# Tuning a nanobody against YkuS

YkuS is a small protein of the UPF0180 family from Bacillota. The site explored here combined a mostly hydrophobic patch with neighbouring loops and the edge of a β-strand.

The target sequence: MAKRIAVEDDLKHVQEYLRHNGYEVVPLNASTQLDTCDCCVISGVDKDVMGMQNIDTGAPVISAKGQTVEEVYRAVQERAGT

The starting nanobody: EVQLVESGGGLVQPGGSLRLSCAASGYTFGIYLVGWYRQAPGKGREFVAAILWNGRIEYADSVKGRFTISRDNSKNTVYLQMNSLRAEDTAVYYCAALVVGRNLRWYWGQGTQVTVSS

Modelled complex:
């Protein structure tokens, strides 16, 4: 069963790596239906925010900032796998 | 909790202009994307315009050249300037934001009606 991962549109290398490893990858953009995604991968936000904000629902966030593609892949496995 | 409040809608003749505003209320939060969507009667909600976290701006093809999105970060306000309005622009316009915390989630305003009719 393929997990669906929303990945920031500009992170093409991450998108390709996840697809190659069996994930269904959708670009994260203005039309993305997050309720169908198991997690999302992003590299930034418009402001620096304090660590973890308590948003209890929605797609879990994995930051690609400062991580290799392999580190992101392992984080996706942990969050999207059960 | 993030709240978005739209204003500026109304009735306007074809060829007219309106400016919509969206005020975000609350404390500090990270936004991945903020923008405008619209829904005409009996149709699905469609994308109009957005500003991404890195400042990149995107428009739907149907409004490009007529609508301009902008924002004032000091006031947490996003604007949509709508020029050369047409009957097909008639819709409820929603402000929406993808907000980042442990999860990524859409937040929606309640909408403001724009009616373009002679």
């Amino acid at each position: 069963m393929a997990k669906r991962i929303a990945v920031e549109d500009d992170l093409k290398h991450v998108q390709e790596y996840l697809r190659h490893n069996g994930y269904e990858v959708v670009p994260l953009n203005a039309s993305t239906q997050l309720d169908t995604c198991d997690c999302c991968v992003i590299s930034g936000v418009d402001k620096d925010v304090m660590g973890m904000q308590n948003i209890d629902t929605g797609a879990p966030v994995i930051s690609a900032k400062g991580q290799t593609v392999e580190e992101v892949y392992r984080a996706v496995q942990e969050r999207a796998g059960t | 909790e993030v709240q978005l409040v739209e204003s500026g809608g109304g009735l306007v003749q074809p060829g007219g202009s309106l400016r919509l505003s969206c005020a975000a209320s609350g404390y500090t939060f990270g936004i991945y994307l903020v923008g405008w969507y619209r829904q005409a009667p009996g149709k699905g909600r469609e994308f109009v315009a957005a500003i991404l976290w890195n400042g990149r701006i995107e428009y739907a093809d149907s409004v490009k050249g007529r609508f301009t999105i902008s924002r004032d970060n000091s006031k947490n306000t996003v604007y949509l300037q709508m020029n050369s309005l047409r009957a097909e622009d008639t819709a409820v316009y929603y402000c929406a934001a993808l907000v980042v915390g442990r999860n990524l989630r859409w937040y929606w305003g309640q909408g403001t009606q724009v009616t373009v009719s002679s």

Numbering runs sequentially along each chain, without an antibody numbering scheme. All structures and outcomes came from computer prediction, with no laboratory assay behind them. Each step mutated the best design so far, called the parent.

At the start, the nanobody's CDR3 loop lay along target residues 53–61 and reached the patch at Leu28, Leu34 and Ile42. CDR1 and CDR2 met target Glu8 and Asp46, while the framework touched target Ala30.

## G101R

Gly101 in CDR3 only grazed target Gln53, Ile55 and Val61. With arginine there, the modelled interface deteriorated sharply, and no reliable pose emerged. Glycine takes little room and allows unusual backbone angles, and the loop may have needed either property.

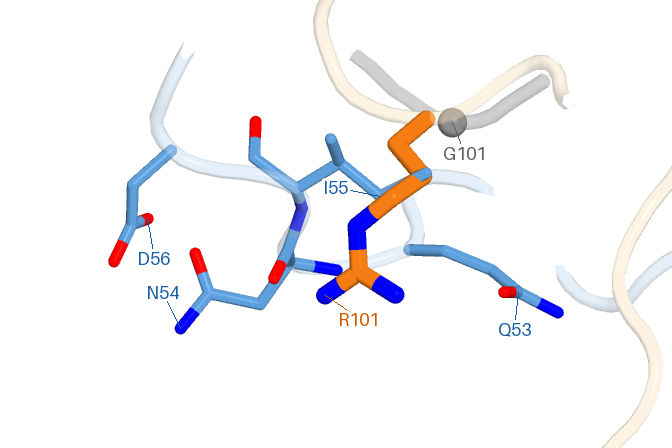
G101R laid onto the parent's pose, with the old residue gray, the new one orange and target Gln53, Asn54, Ile55 and Asp56 blue. Throughout, dashed lines are the polar contacts of just the one model drawn; the text follows the consensus of the predictions, so the two can differ.

## F29N/Y32I/N103V

In CDR1, Phe29 rested on target Gln53, while Tyr32 hydrogen-bonded to target Glu8 and touched Leu28 and Ile42. Asn103 in CDR3 bonded to the backbone of target Ile55 and Asp56. Replacing all three was predicted to be very harmful, leaving the pose uncertain. Two rings and a polar amide vanished together, so the blame could not be divided.

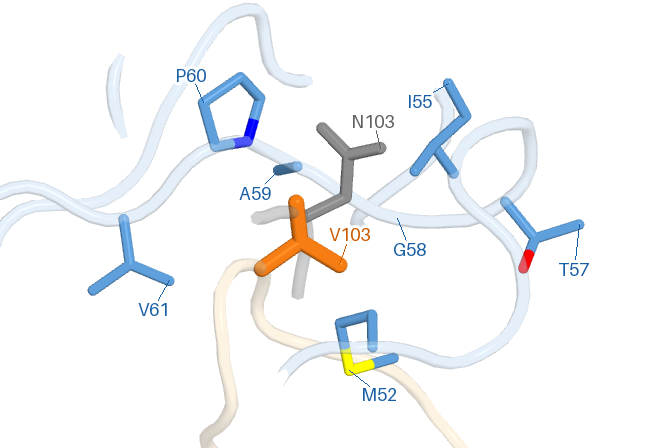
N103V beside target Ile55, Thr57, Gly58, Ala59 and Pro60.

## F29Y/L33I/N103D

This step changed Phe29 and Asn103 again, along with CDR1's Leu33, which touched target Ala30. The modelled interaction got weaker, with no dependable pose. Aspartate cannot donate side-chain hydrogen bonds as asparagine does, which may have mattered, though it was not tested alone.

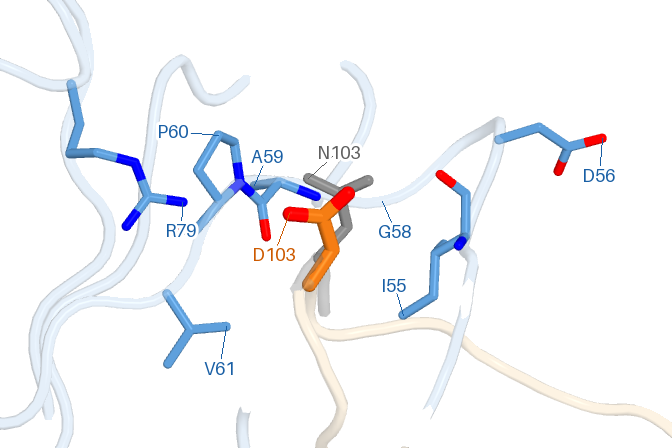
N103D with target Ile55, Asp56, Gly58, Ala59 and Arg79.

## T28I/N54S/G101S

Thr28 in CDR1 made a backbone hydrogen bond with target Gln53, Asn54 in CDR2 brushed target Asp10, and Gly101 lay loosely near target Ile55. The combination was expected to hurt badly, and the model could not place the nanobody with confidence. Losing the glycine was again a suspect, though only one of three.

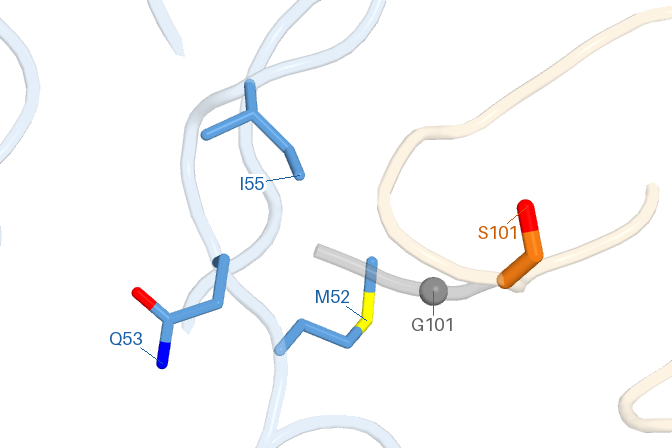
G101S near target Met52, Gln53 and Ile55.

## W53Q

CDR2's Trp53 covered target Glu8, Gly44, Val45 and Asp46. Glutamine made the modelled interaction weaker. It hardly reached target Glu8 and Gly44, and the nanobody's Ile31 and Arg71 lost their bonds to target Asp46. In this parent, the ring probably helped hold that side of the interface together.

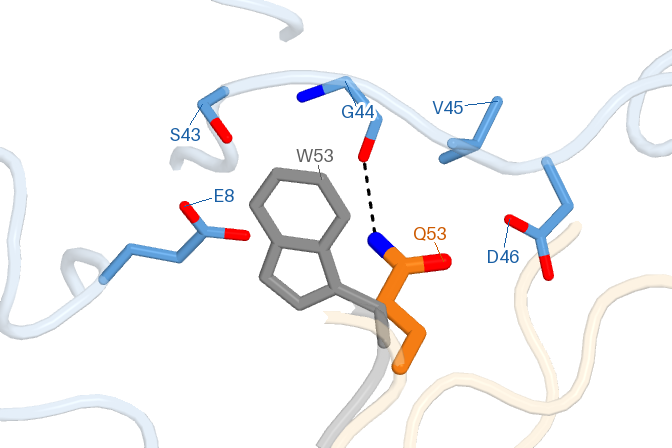
W53Q facing target Glu8, Gly44, Val45 and Asp46.

## L52Y

Leu52 in CDR2 had no lasting contact with YkuS. With tyrosine, the modelled interface improved, and this design became the parent.

The new side chain lay against target Asn29 and hydrogen-bonded to the backbone of Ala30. A longer, rigid side chain with a polar tip apparently bridged a gap that leucine could not. The gain came despite losing two salt bridges, from nanobody Arg56 to target Asp10 and from nanobody Arg71 to target Asp46.

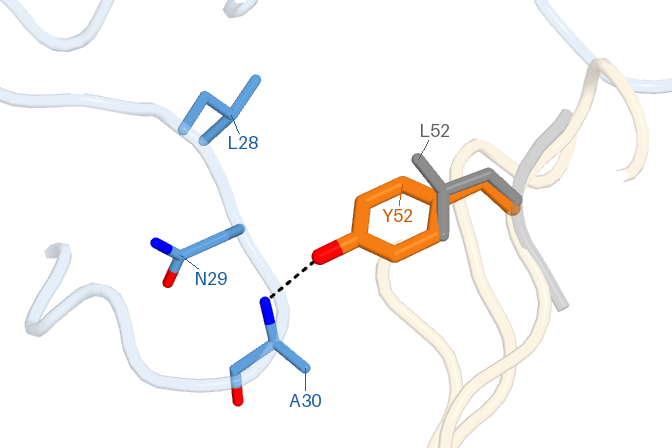
L52Y alongside target Leu28, Asn29 and Ala30.

## Y32K/N103P/R105Y

Tyr32 sat against target Glu8, Leu28 and Ile42, and Asn103 bonded to the target backbone. Arg105 in CDR3 leaned on target Ile55 and hydrogen-bonded to Thr57. The modelled interface deteriorated severely, and no trustworthy pose remained. A charge beside hydrophobic residues, a stiffened loop or the lost arginine could each have contributed.

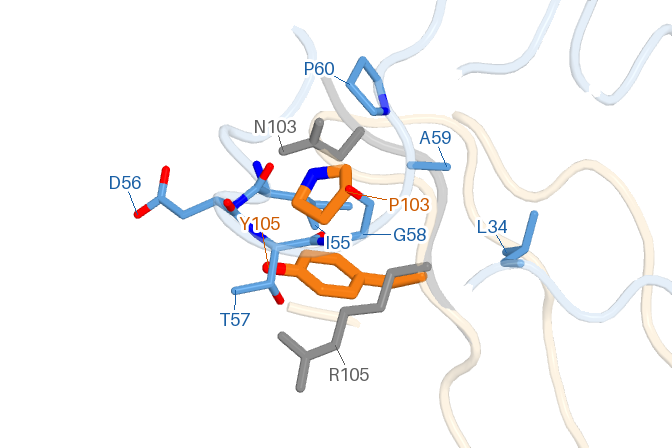
N103P and R105Y laid onto the parent's pose, near target Leu34 and residues 55–60.

## I31R/E58N

Ile31 in CDR1 bonded to target Asp46 through its backbone, and Glu58 in CDR2 skimmed target Ala30. The pair was predicted to be harmless but no better, so the parent stayed. Arg31 kept the backbone bonds and added a salt bridge to target Asp46, while Asn58 made no persistent contact. Exposed salt bridges often yield little, because water already satisfies both charges.

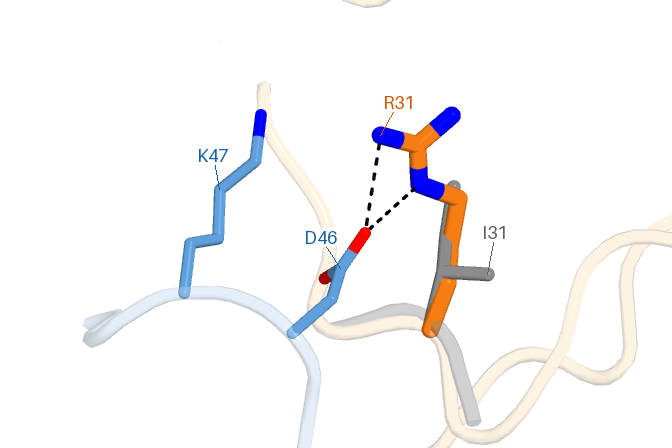
I31R next to target Asp46 and Lys47.

## N103R

Asn103 bonded to the backbone of target Ile55 and Asp56 and nestled against residues 57–59. Arginine was expected to hurt. It spread across target residues 55–60 and bonded to the backbone of Gly58, but the original hydrogen bonds disappeared, as did the contact between nanobody Val99 and target Ile55. A short, well-placed amide seemed to suit this loop better than a long chain touching more of it.

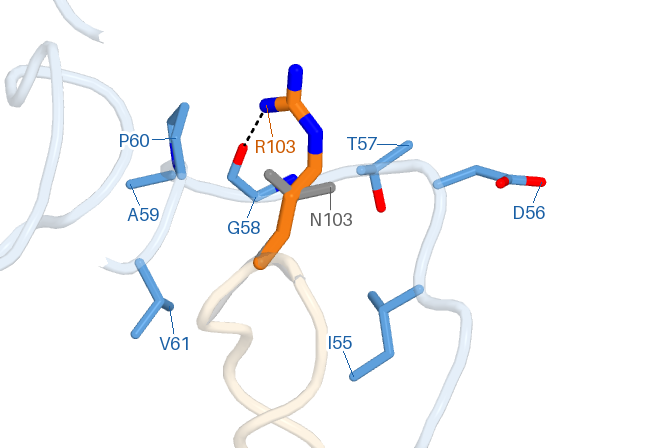
N103R along target residues Ile55 to Val61.

## Y27M/Y52R

Tyr27 in CDR1 brushed target Lys47, while Tyr52 held target Asn29 and Ala30. The modelled interaction weakened. Met27 only grazed target Gln53, and Arg52 traded the tyrosine's contacts for a salt bridge to target Asp9. That trade was the likelier cost, although neither mutation was tried alone.

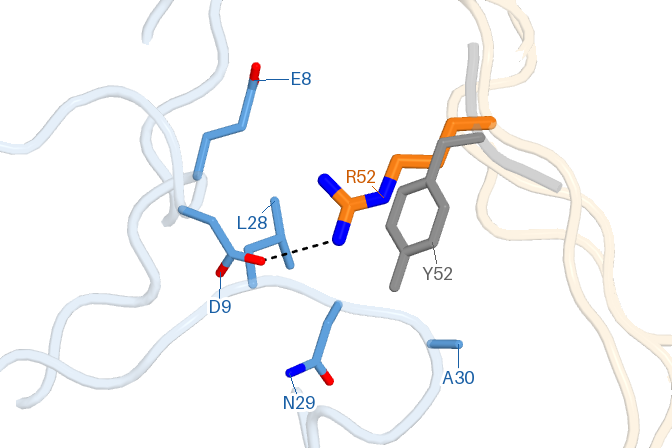
Y52R among target Glu8, Asp9, Asn29 and Ala30.

## Y32V/W53F/V100I

Tyr32 touched target Glu8, Leu28 and Ile42, and Trp53 covered target residues 44–46. CDR3's Val100 met target Ile42, Val45 and Val61. These mutations were predicted to be highly harmful, and the pose became unreliable. All three new side chains were hydrophobic, so shape may have been the problem.

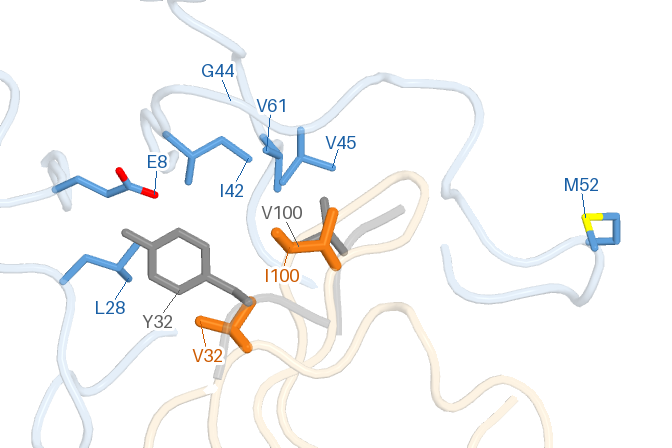
V100I and Y32V around target Glu8, Leu28, Ile42, Val45 and Val61.

## R102P

Arg102 in CDR3 shared a backbone hydrogen bond with target Val61. Proline made the modelled interaction much weaker. That bond survived and the ring touched target Gln53 and Asn54, but nanobody Val99 lost target Ile55, and nanobody Asn103 lost target Thr57. Proline restricts the backbone and lacks an amide hydrogen, so it probably disturbed the loop's fit.

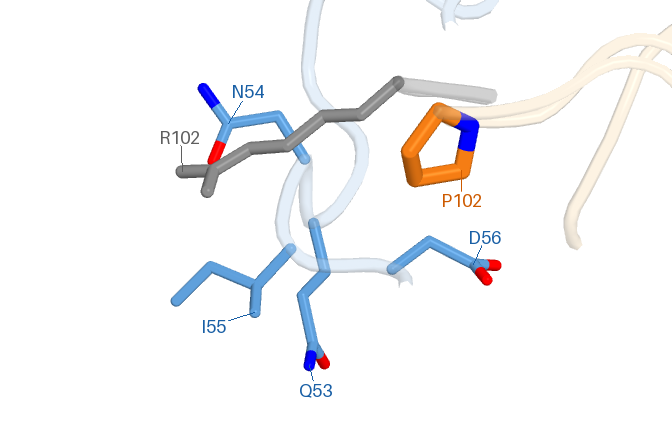
R102P beside target Gln53, Asn54, Ile55 and Asp56.

## Y32F

This mutation removed only the hydroxyl through which Tyr32 bonded to target Glu8. The modelled interface was essentially unchanged, and the parent was retained. Phe32 still touched target Glu8, Leu28 and Ile42, while nanobody Trp53 picked up a hydrogen bond to that glutamate. The ring apparently mattered more than its hydroxyl.

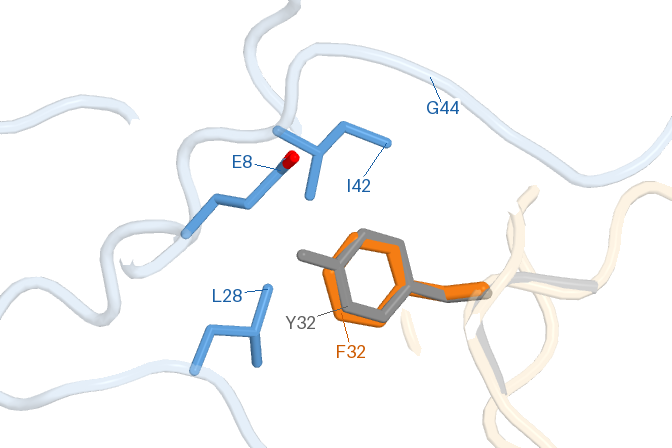
Y32F against target Glu8, Leu28, Ile42 and Gly44.

## G26Y/F29W/G101D

CDR1's Gly26 stood clear of the target. Phe29 lightly touched target Lys47, Val49 and Gln53, and Gly101 skimmed target Met52, Gln53, Ile55 and Val61. Together the mutations were expected to hurt. None of the new residues made firm contact, and nanobody Val99 and Val100 lost target Ile55 and Ile42, respectively. Asp101 may have displaced its neighbours, though the CDR1 changes clouded that reading.

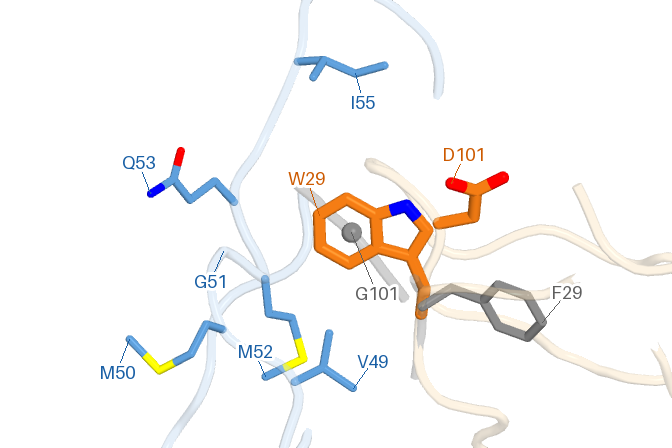
F29W and G101D near target residues 49–53 and Ile55.

## Y27F

Tyr27 made only glancing contact with target Lys47. Phenylalanine was predicted to be neutral and was not carried forward. It settled on target Gln53, and nanobody Phe29 gained contact with target Val49, but these peripheral additions seemed to count for little.

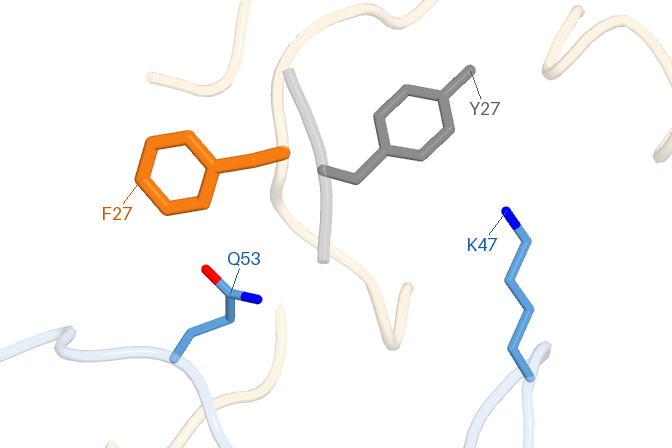
Y27F with target Lys47 and Gln53.

## I57L/L104A

Ile57 in CDR2 did not engage the target. Leu104 in CDR3 pressed against target Leu28, Leu34, Cys40 and Val61, and its backbone bonded to that of target Ala59. The modelled interaction got stronger, making this the new parent.

Ala104 kept the backbone bond but gave up the hydrophobic contacts, and Leu57 stayed off the target. CDR1 shifted: Tyr27 and Phe29 gained backbone hydrogen bonds with target Gln53, Tyr32 reached target Val45, and Ile31 let go of target Asp46. A smaller residue at 104 may have let the nanobody seat differently, but the contacts did not fully explain the gain, and neither mutation was isolated.

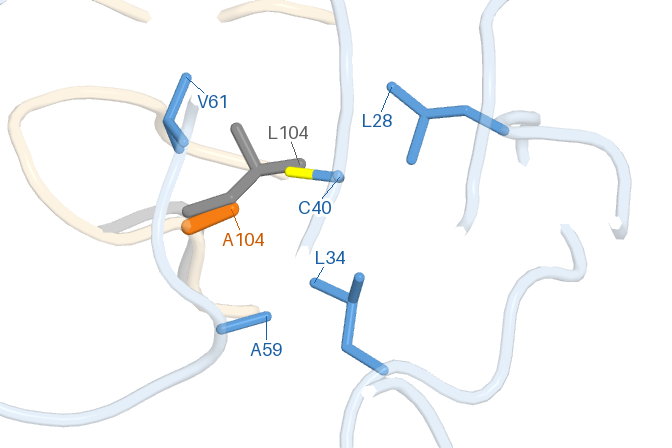
L104A facing target Leu28, Leu34, Cys40, Ala59 and Val61.

## L33T

Leu33 now lay against target Asn29 and Ala30. With threonine, the modelled interface deteriorated. Thr33 fell out of contact, nanobody Phe47 lost target Ala30, and Tyr32 moved from target Leu28 toward Gly44. The shorter, more polar side chain probably left this target loop poorly supported.

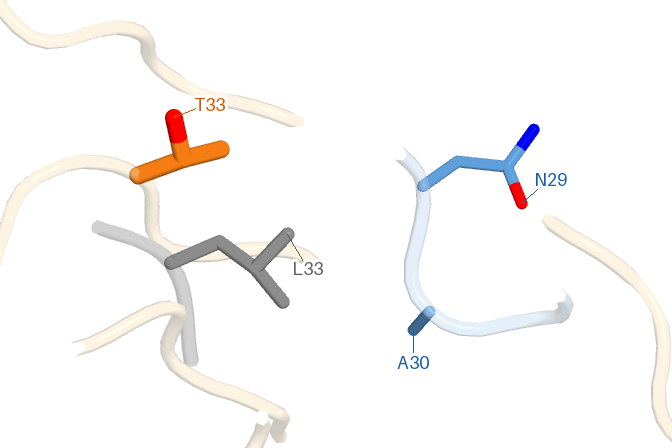
L33T near target Asn29 and Ala30.

## F29I/V100Y/G101V

Phe29 touched target Met52 and Gln53, Val100 met target Ile42 and Val45, and Gly101 grazed target Ile55 and Val61, among others. The set was expected to hurt greatly, and the model found no convincing pose. Adding bulk at adjacent CDR3 positions may have crowded the interface, though losing the Phe29 ring could also have contributed.

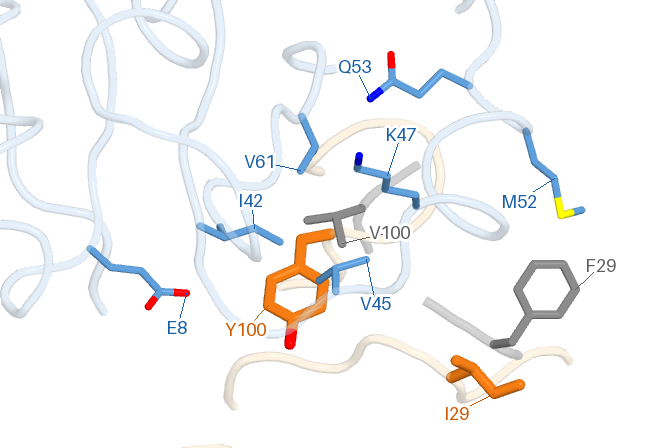
V100Y and F29I with target Ile42, Val45, Met52, Gln53 and Val61.

## W53S/L98M/W106F

Trp53 rested on target Gly44 and Val45. In CDR3, Leu98 touched target Leu28 and Leu34, while Trp106 met target Ala30 and Leu34 and bonded to the backbone of Thr32. The trio was predicted to be helpful and was kept.

Ser53 left the interface, Met98 preserved both leucine contacts, and Phe106 retained only target Leu34. Nanobody Val100 regained target Val61, perhaps because the smaller side chains let CDR3 settle, but no single mutation could be credited. Trp53 may have become easier to spare than in the W53Q step because the contacts with target Asp46 had already gone.

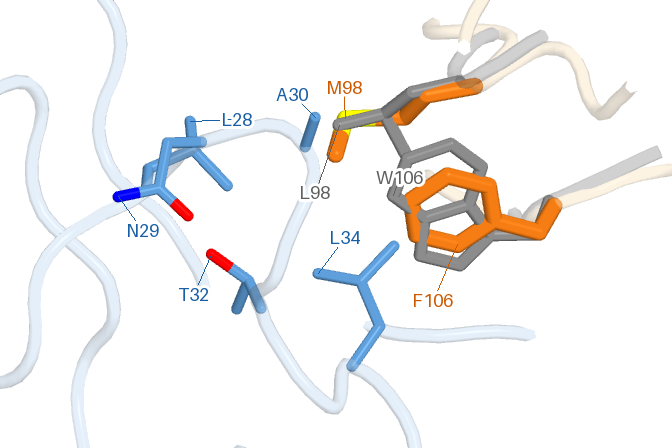
W106F and L98M beside target Leu28, Ala30, Thr32 and Leu34.

## The resulting design

The best design overall carried L52Y/W53S/I57L/L98M/L104A/W106F. Its modelled interface was confidently placed and far better than the starting one.

The final sequence: EVQLVESGGGLVQPGGSLRLSCAASGYTFGIYLVGWYRQAPGKGREFVAAIYSNGRLEYADSVKGRFTISRDNSKNTVYLQMNSLRAEDTAVYYCAAMVVGRNARFYWGQGTQVTVSS

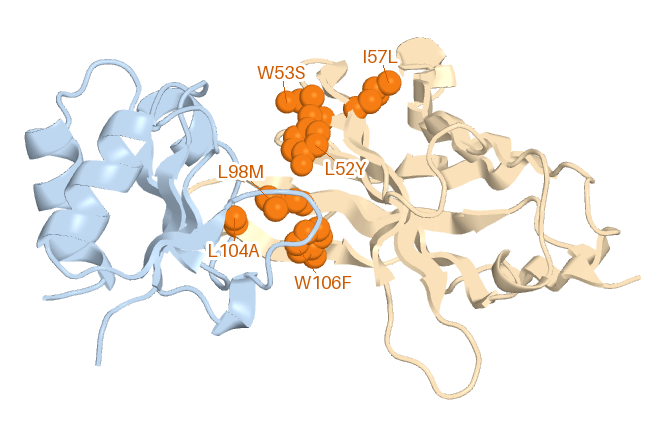
The final complex, with the target pale blue, the nanobody pale orange and the side chains that differ from the start shown as orange spheres.

## What YkuS wants from a binder

The predictions favored a CDR3 that paired with the target's backbone, with positions 102 and 104 bonding to target Val61 and Ala59. Between them, the short amide of Asn103 suited the target loop at Ile55, where Val99 and Arg105 also made contact. Glycine was favored at 101: every design replacing it fared worse, although only arginine was tried alone.

Over target Leu28, Leu34 and Val61, the best design used moderately sized hydrophobic side chains, namely Met98, Val100 and Phe106, with a small alanine at 104. Tyrosine or phenylalanine served at position 32, beside target Glu8 and Leu28, and the ring of Phe29 met target Val49 and Met52. At target Asn29 and Ala30, the predictions favored Leu33 and the ring and hydroxyl of Tyr52, alongside framework Tyr37 and Phe47.

They argued against proline at 102, arginine at 101 or 103, and threonine at 33. Designs with new salt bridges brought no predicted gain, and two of the three improvements included smaller side chains. Overall, the models favored backbone pairing and a comfortable fit over extra bulk or charge.